Biochemist: The target is a PAAR motif-containing protein from Comamonadaceae, possibly one domain of it: MTTVVSSEPSAAVIERQTSVVVTREGGKTHVVQQPAPPQVVVTRGIPGPEGKRGPVGPAGDAITVKVGPSPISGHSVVACNAQGELIAADSTIPSHRGAVLGVVADAYSPGDDAVVQTGFVLEHSGWTWAPGPVLVGLAGQLAQAPPAGALFAQVIGQALSATRILIDINPPITLA

The starting design is a 73-residue minibinder: MIEKMLKTLNKKELIVAIANYQFLVELYAKDIKKYKKKGGKKKDRRIIKRYERAKKRNEEYIKLAIERLKELA

How does it sit?

Structural biologist: Every structure and outcome here comes from calculation rather than experiment. The binder's first helix and neighbouring loops lie against the target's Val121, Pro131, Gln158, Leu160 and Leu166. Its second helix runs past the target's Pro133 and Val155 to the loop spanning Asp168 to Leu175, which its third helix also meets.

Biochemist: The binder's Tyr28, on the second helix, rests against the target's Pro171 and Ile173. What does Tyr28His do?

Structural biologist: The mutant is a far poorer predicted binder, with no reliable placement on the target. Histidine is smaller and more polar, so it probably covers those nonpolar side chains less well.

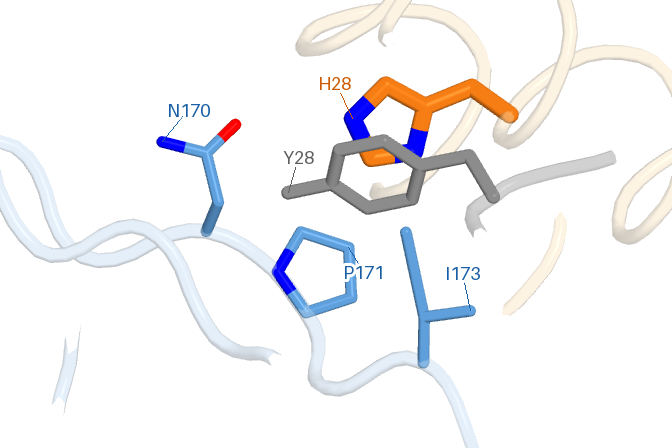
Tyr28His beside Asn170, Pro171 and Ile173, with the old side chain gray, the new one orange and target residues blue. Only one of the repeated predictions is pictured each time, with dashes for its possible hydrogen bonds; some don't hold up in repeat predictions, and the text doesn't count them.

Biochemist: And Leu24Met, where the same helix meets the target's Pro133 and Val155?

Structural biologist: It is much less likely to bind, by the model, and no convincing complex emerges. Methionine is also hydrophobic, so leucine's compact, branched shape may be what matters.

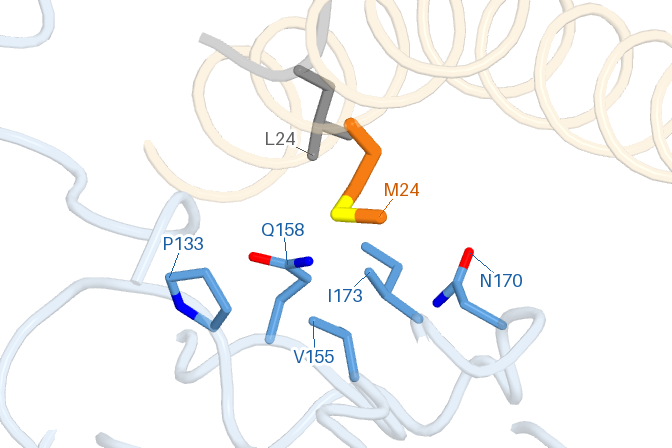
Leu24Met among the target's Pro133, Val155, Gln158, Asn170 and Ile173.

Biochemist: Take Tyr51Arg, Arg57Pro and Leu69Pro together, on the third helix. Tyr51 lies against the target's Pro171 and Pro172, hydrogen-bonding to the latter's backbone. Arg57 makes a salt bridge with the target's Asp168 and a hydrogen bond with Asn170. Leu69 has no lasting contact.

Structural biologist: This mutant is predicted to bind more weakly, and its position is uncertain. Prolines can break the helix, and the aromatic ring is gone, but no single swap can be blamed.

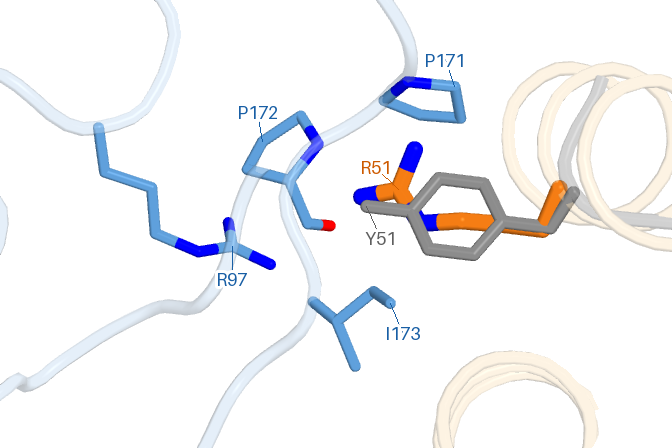
Tyr51Arg, overlaid on the parent's pose, near the target's Arg97, Pro171, Pro172 and Ile173.

Biochemist: What about Glu13Gln? That second-helix glutamate has no regular partner on the target.

Structural biologist: It is a better predicted binder and becomes the parent sequence. Gln13 grazes the target's Pro131, the binder shifts, and its Asp31 gains a hydrogen bond to the target's Thr174. Removing a charge beside a nonpolar patch may help.

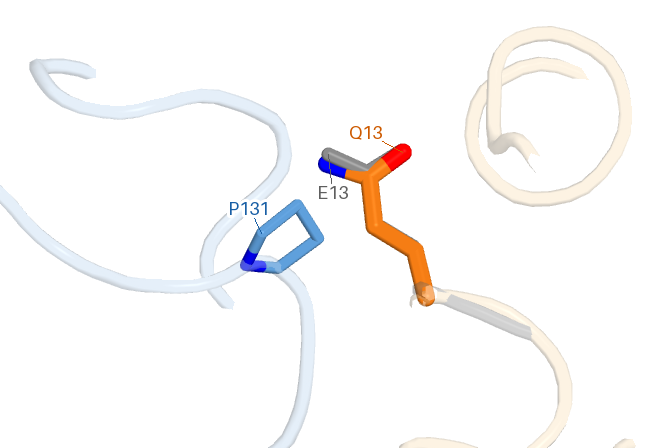
Glu13Gln near the target's Pro131, with the old binder overlaid on the new pose.

Biochemist: How does Arg57Lys fare, given arginine's links to the target's Asp168 and Asn170?

Structural biologist: It is predicted to bind much more tightly, so the parent sequence now carries Gln13 and Lys57. Lysine keeps both links while the binder adopts a different pose. Its slimmer tip may suit that arrangement, though the contacts alone don't explain the gain.

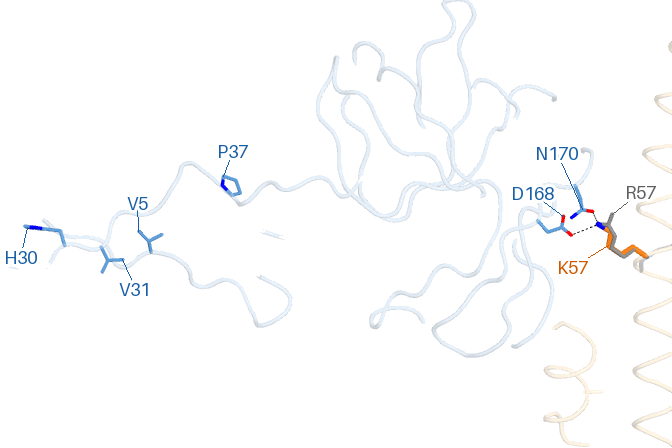
Arg57Lys with surrounding target residues, including Asp168 and Asn170.

Biochemist: Asp31, on the binder's second helix, touches the target's Ile173 and hydrogen-bonds to the Thr174 backbone. What happens with Asp31Gln?

Structural biologist: The mutant is less likely to bind, by the model. Glutamine still meets Ile173 but loses the hydrogen bond, perhaps because it is too long. As the binder shifts, its Tyr21 stops packing against the target's Gln158, and its Tyr28 loses a hydrogen bond to the target's Pro171 backbone.

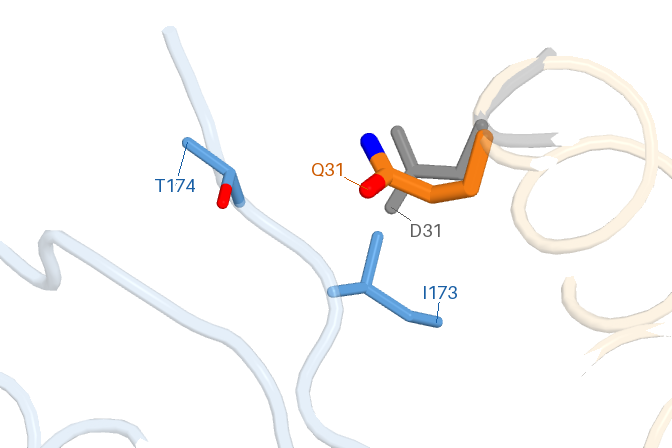
Asp31Gln beside the target's Ile173 and Thr174.

Biochemist: Further along that helix, Lys34 only brushes the target's Thr174. What does Lys34Glu do?

Structural biologist: It is predicted to bind about as tightly, so the parent sequence stays. Glu34 makes no lasting contact, and a shift takes the binder's Ile2 off the target's Leu166. Charge seems to matter little at this edge.

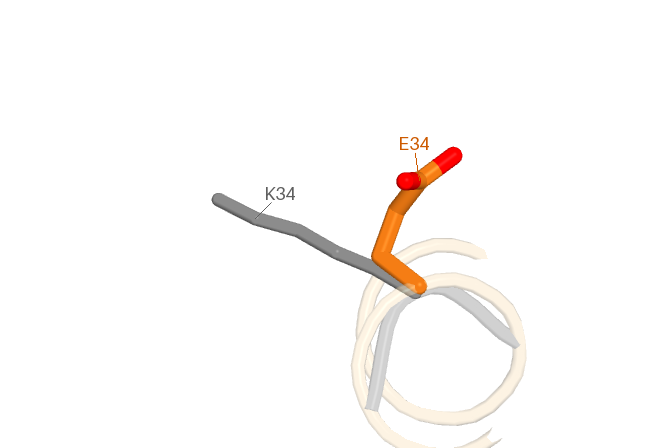
Lys34Glu, with no target residue near enough to draw.

Biochemist: And Lys4Arg, at a first-helix position with no consistent target contact?

Structural biologist: The mutant is about as likely to bind, by the model, and is not kept. The pose moves, but arginine finds no partner either.

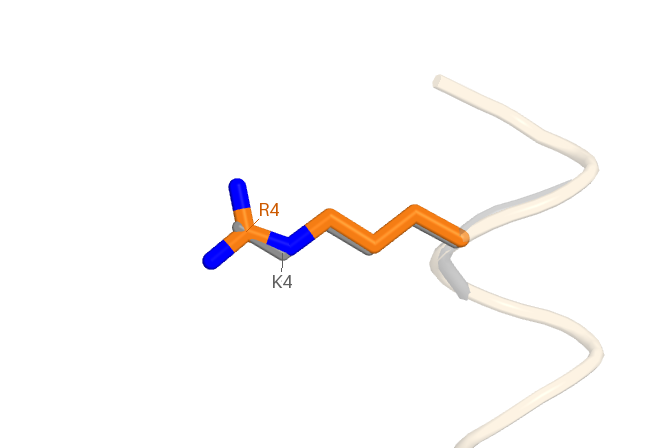
Lys4Arg, with no target residue in range.

Biochemist: Consider Ile2Val, Lys34Arg and Arg50Asn together. Ile2, on the first helix, contacts the target's Gln158 and Leu166. Lys34 skims the target's Thr174, and Arg50, on the third helix, leans on its Pro171.

Structural biologist: It is a comparable predicted binder, and the parent sequence stands. Val2 keeps only Gln158, Arg34 settles against Thr174, and Asn50 hardly reaches Pro171. In the shifted pose, the binder's Tyr51 gains a hydrogen bond to the target's Arg97. Gains and losses may cancel.

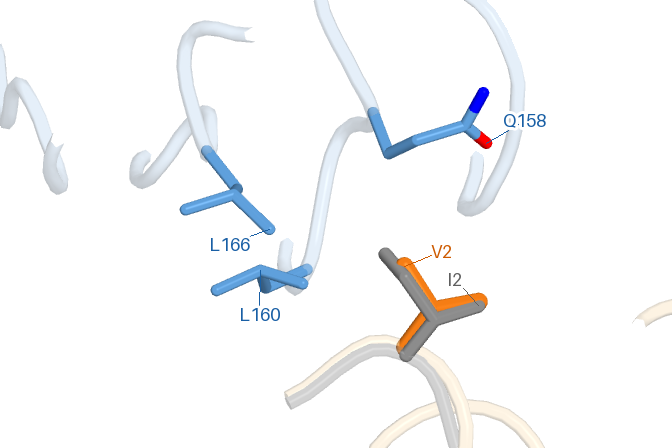
Ile2Val near the target's Gln158, Leu160 and Leu166.

Biochemist: What about Ile2Leu alone, at that same contact with the target's Gln158 and Leu166?

Structural biologist: It is predicted to bind more weakly. The binder shifts, and leucine keeps only Gln158. Other mutants lose Leu166 without a net cost, so the contacts don't explain this. Branching next to the backbone, as in isoleucine and valine, might fit better.

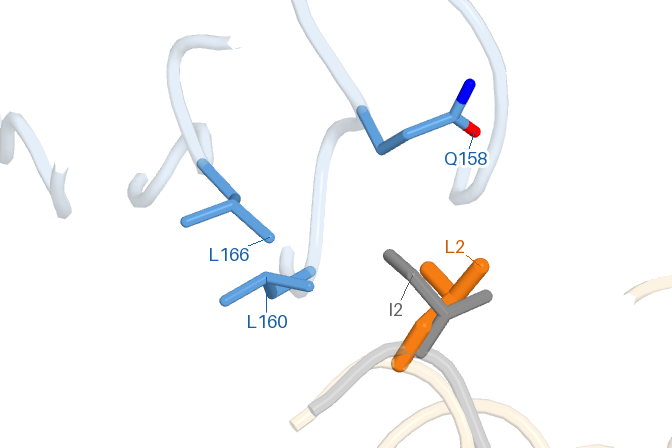
Ile2Leu near the target's Gln158, Leu160 and Leu166.

Biochemist: In the parent sequence, Tyr28 covers the target's Pro171 and Ile173 and hydrogen-bonds to the Pro171 backbone. How does Tyr28Ser do?

Structural biologist: It is a much poorer predicted binder, without a dependable pose. Serine keeps a hydroxyl but lacks the reach and the ring. Together with histidine, this suggests the site needs a large aromatic side chain.

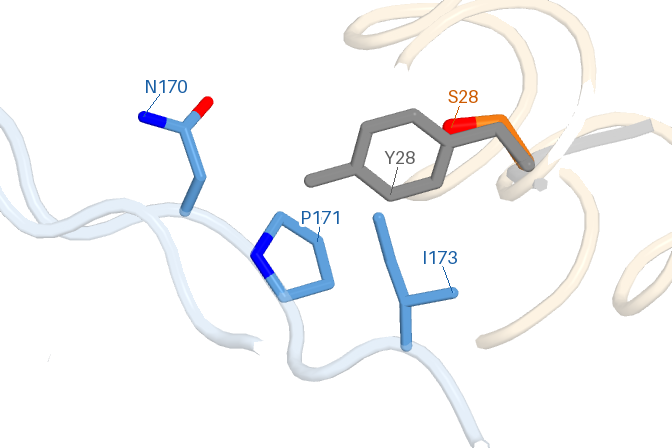
Tyr28Ser, overlaid on the parent's pose, near the target's Asn170, Pro171 and Ile173.

Biochemist: Asn20, on the second helix, now makes only glancing contact with the target's Pro133. What of Asn20Gln?

Structural biologist: It is predicted to bind much as before and is not carried forward. The pose shifts and the longer amide lies against Pro133, apparently adding little.

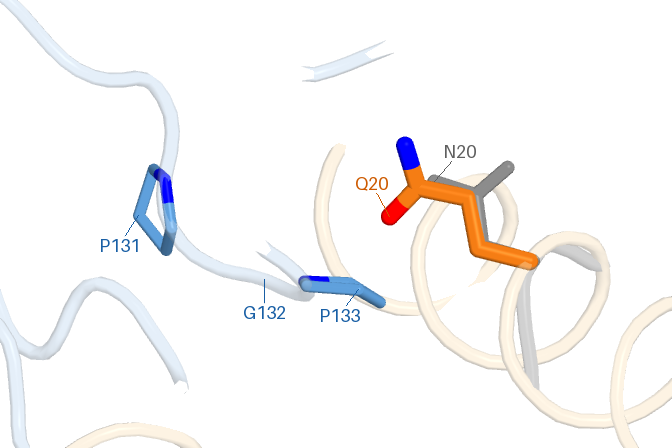
Asn20Gln beside the target's Pro131, Gly132 and Pro133.

Biochemist: And Lys57Leu, where lysine pairs with the target's Asp168 and hydrogen-bonds to Asn170?

Structural biologist: The mutant is far less likely to bind, by the model. The binder shifts, and leucine merely grazes Asp168. Both polar interactions vanish, which suggests this position needs the positive, hydrogen-donating tip that lysine and arginine share.

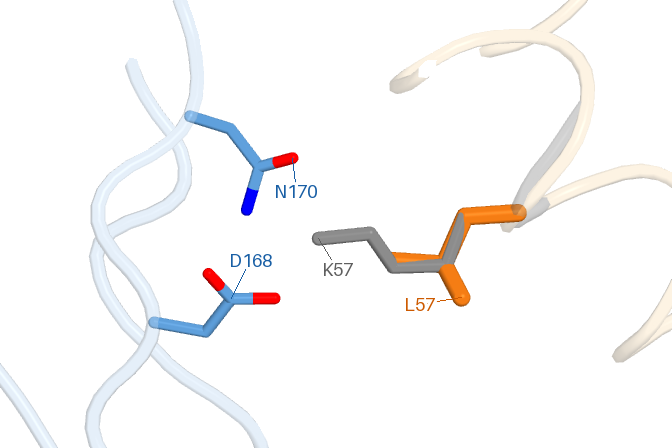
Lys57Leu near the target's Asp168 and Asn170.

Biochemist: Leu27, on the second helix, sits against the target's Ile173. What does Leu27Ile do?

Structural biologist: It is predicted to bind far more weakly. Isoleucine still reaches Ile173, but the binder moves: its Leu24 leaves the target's Pro133, and its Asp31 loses both Ile173 and the bond to the Thr174 backbone. Branching nearer the backbone probably changes how the helix seats.

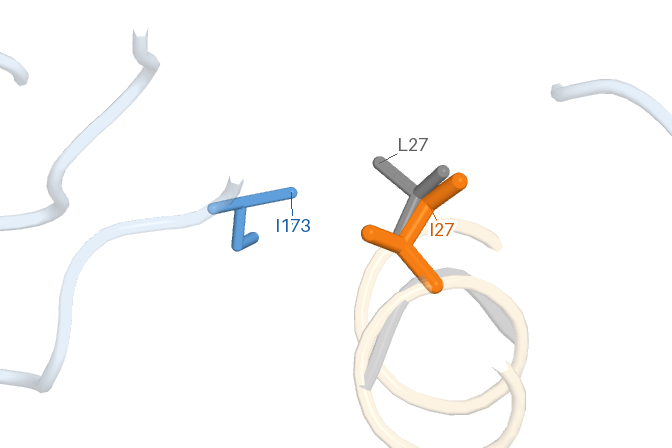
Leu27Ile beside the target's Ile173.

Biochemist: How about Asp31Ser, replacing the aspartate that meets the target's Ile173 and bonds to the Thr174 backbone?

Structural biologist: It is a poorer predicted binder. In a different pose, serine scarcely contacts Ile173 and lacks the hydrogen bond. Since glutamine also loses it, aspartate's length and charge may both count.

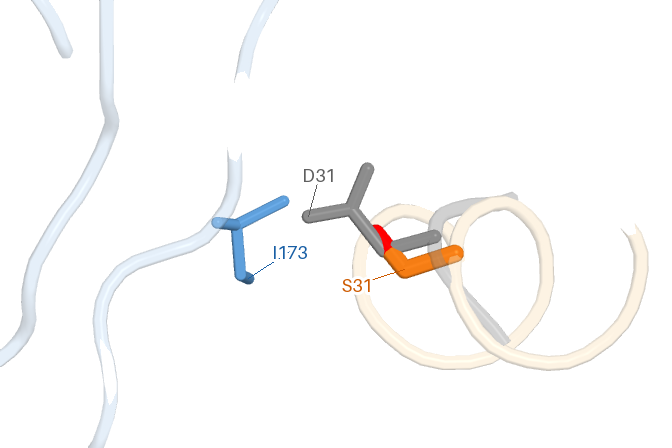
Asp31Ser beside the target's Ile173.

Biochemist: Now Ile2Val with Ala17Val and Lys38Glu. Ile2 contacts the target's Gln158 and Leu166, while Ala17 and Lys38, on the second helix, have no steady partners.

Structural biologist: This mutant is more likely to bind, by the model, and becomes the parent sequence. The pose shifts, Val2 keeps only Gln158, Val17 brushes the target's Pro131 and Gly132, and Glu38 stays free. Extra nonpolar surface at position 17 could help, but no swap can be credited individually.

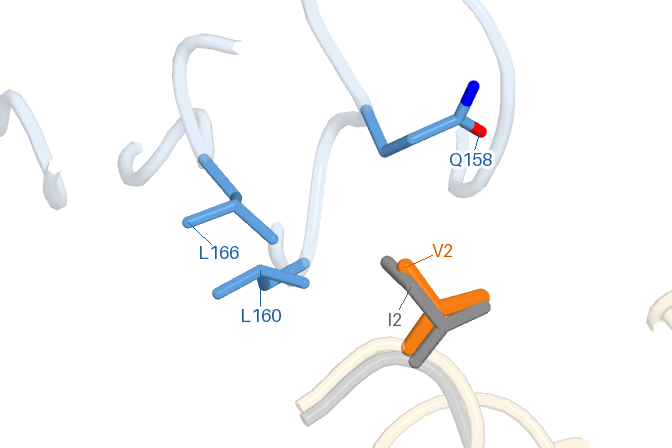
Ile2Val near the target's Gln158, Leu160 and Leu166, with the old binder overlaid on the new pose.

Biochemist: Which design is best overall?

Structural biologist: That one, carrying Ile2Val, Glu13Gln, Ala17Val, Lys38Glu and Arg57Lys. It is a far better predicted binder than the start, with a confidently modelled interface: MVEKMLKTLNKKQLIVVIANYQFLVELYAKDIKKYKKEGGKKKDRRIIKRYERAKKKNEEYIKLAIERLKELA

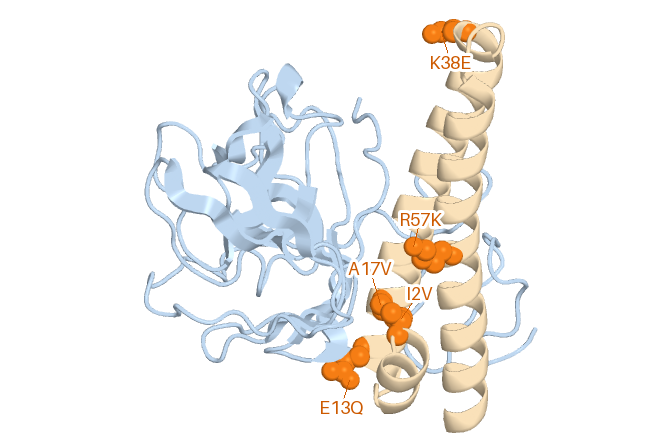
The final complex, with the target pale blue, the binder pale orange and side chains that differ from the start as orange spheres.

Biochemist: So what does this target want from a binder?

Structural biologist: The predictions favor closely fitted nonpolar side chains on the second helix: Leu24 against the target's Pro133 and Val155, Leu27 against Ile173, and Tyr28 across Pro171 and Ile173. They favor two polar anchors. One is Lys57, facing the target's Asp168 and Asn170. The other is Asp31, which bonds to the target's Thr174 and, in the final design, forms a salt bridge with its Arg97.

The binder's Met1, Met5, Tyr21 and Tyr51 also carry the interface, though none is varied alone. Isoleucine or valine seems to suit position 2, and neutral glutamine is preferred to glutamate at 13. Positions 4, 20 and 34 tolerate the swaps tried.

The predictions argue against shrinking Tyr28, replacing Asp31, removing the charge at 57 and, probably, putting prolines in the third helix. Even similar-looking replacements for Leu24 and Leu27 are best avoided, since shape appears to matter there as well as hydrophobicity.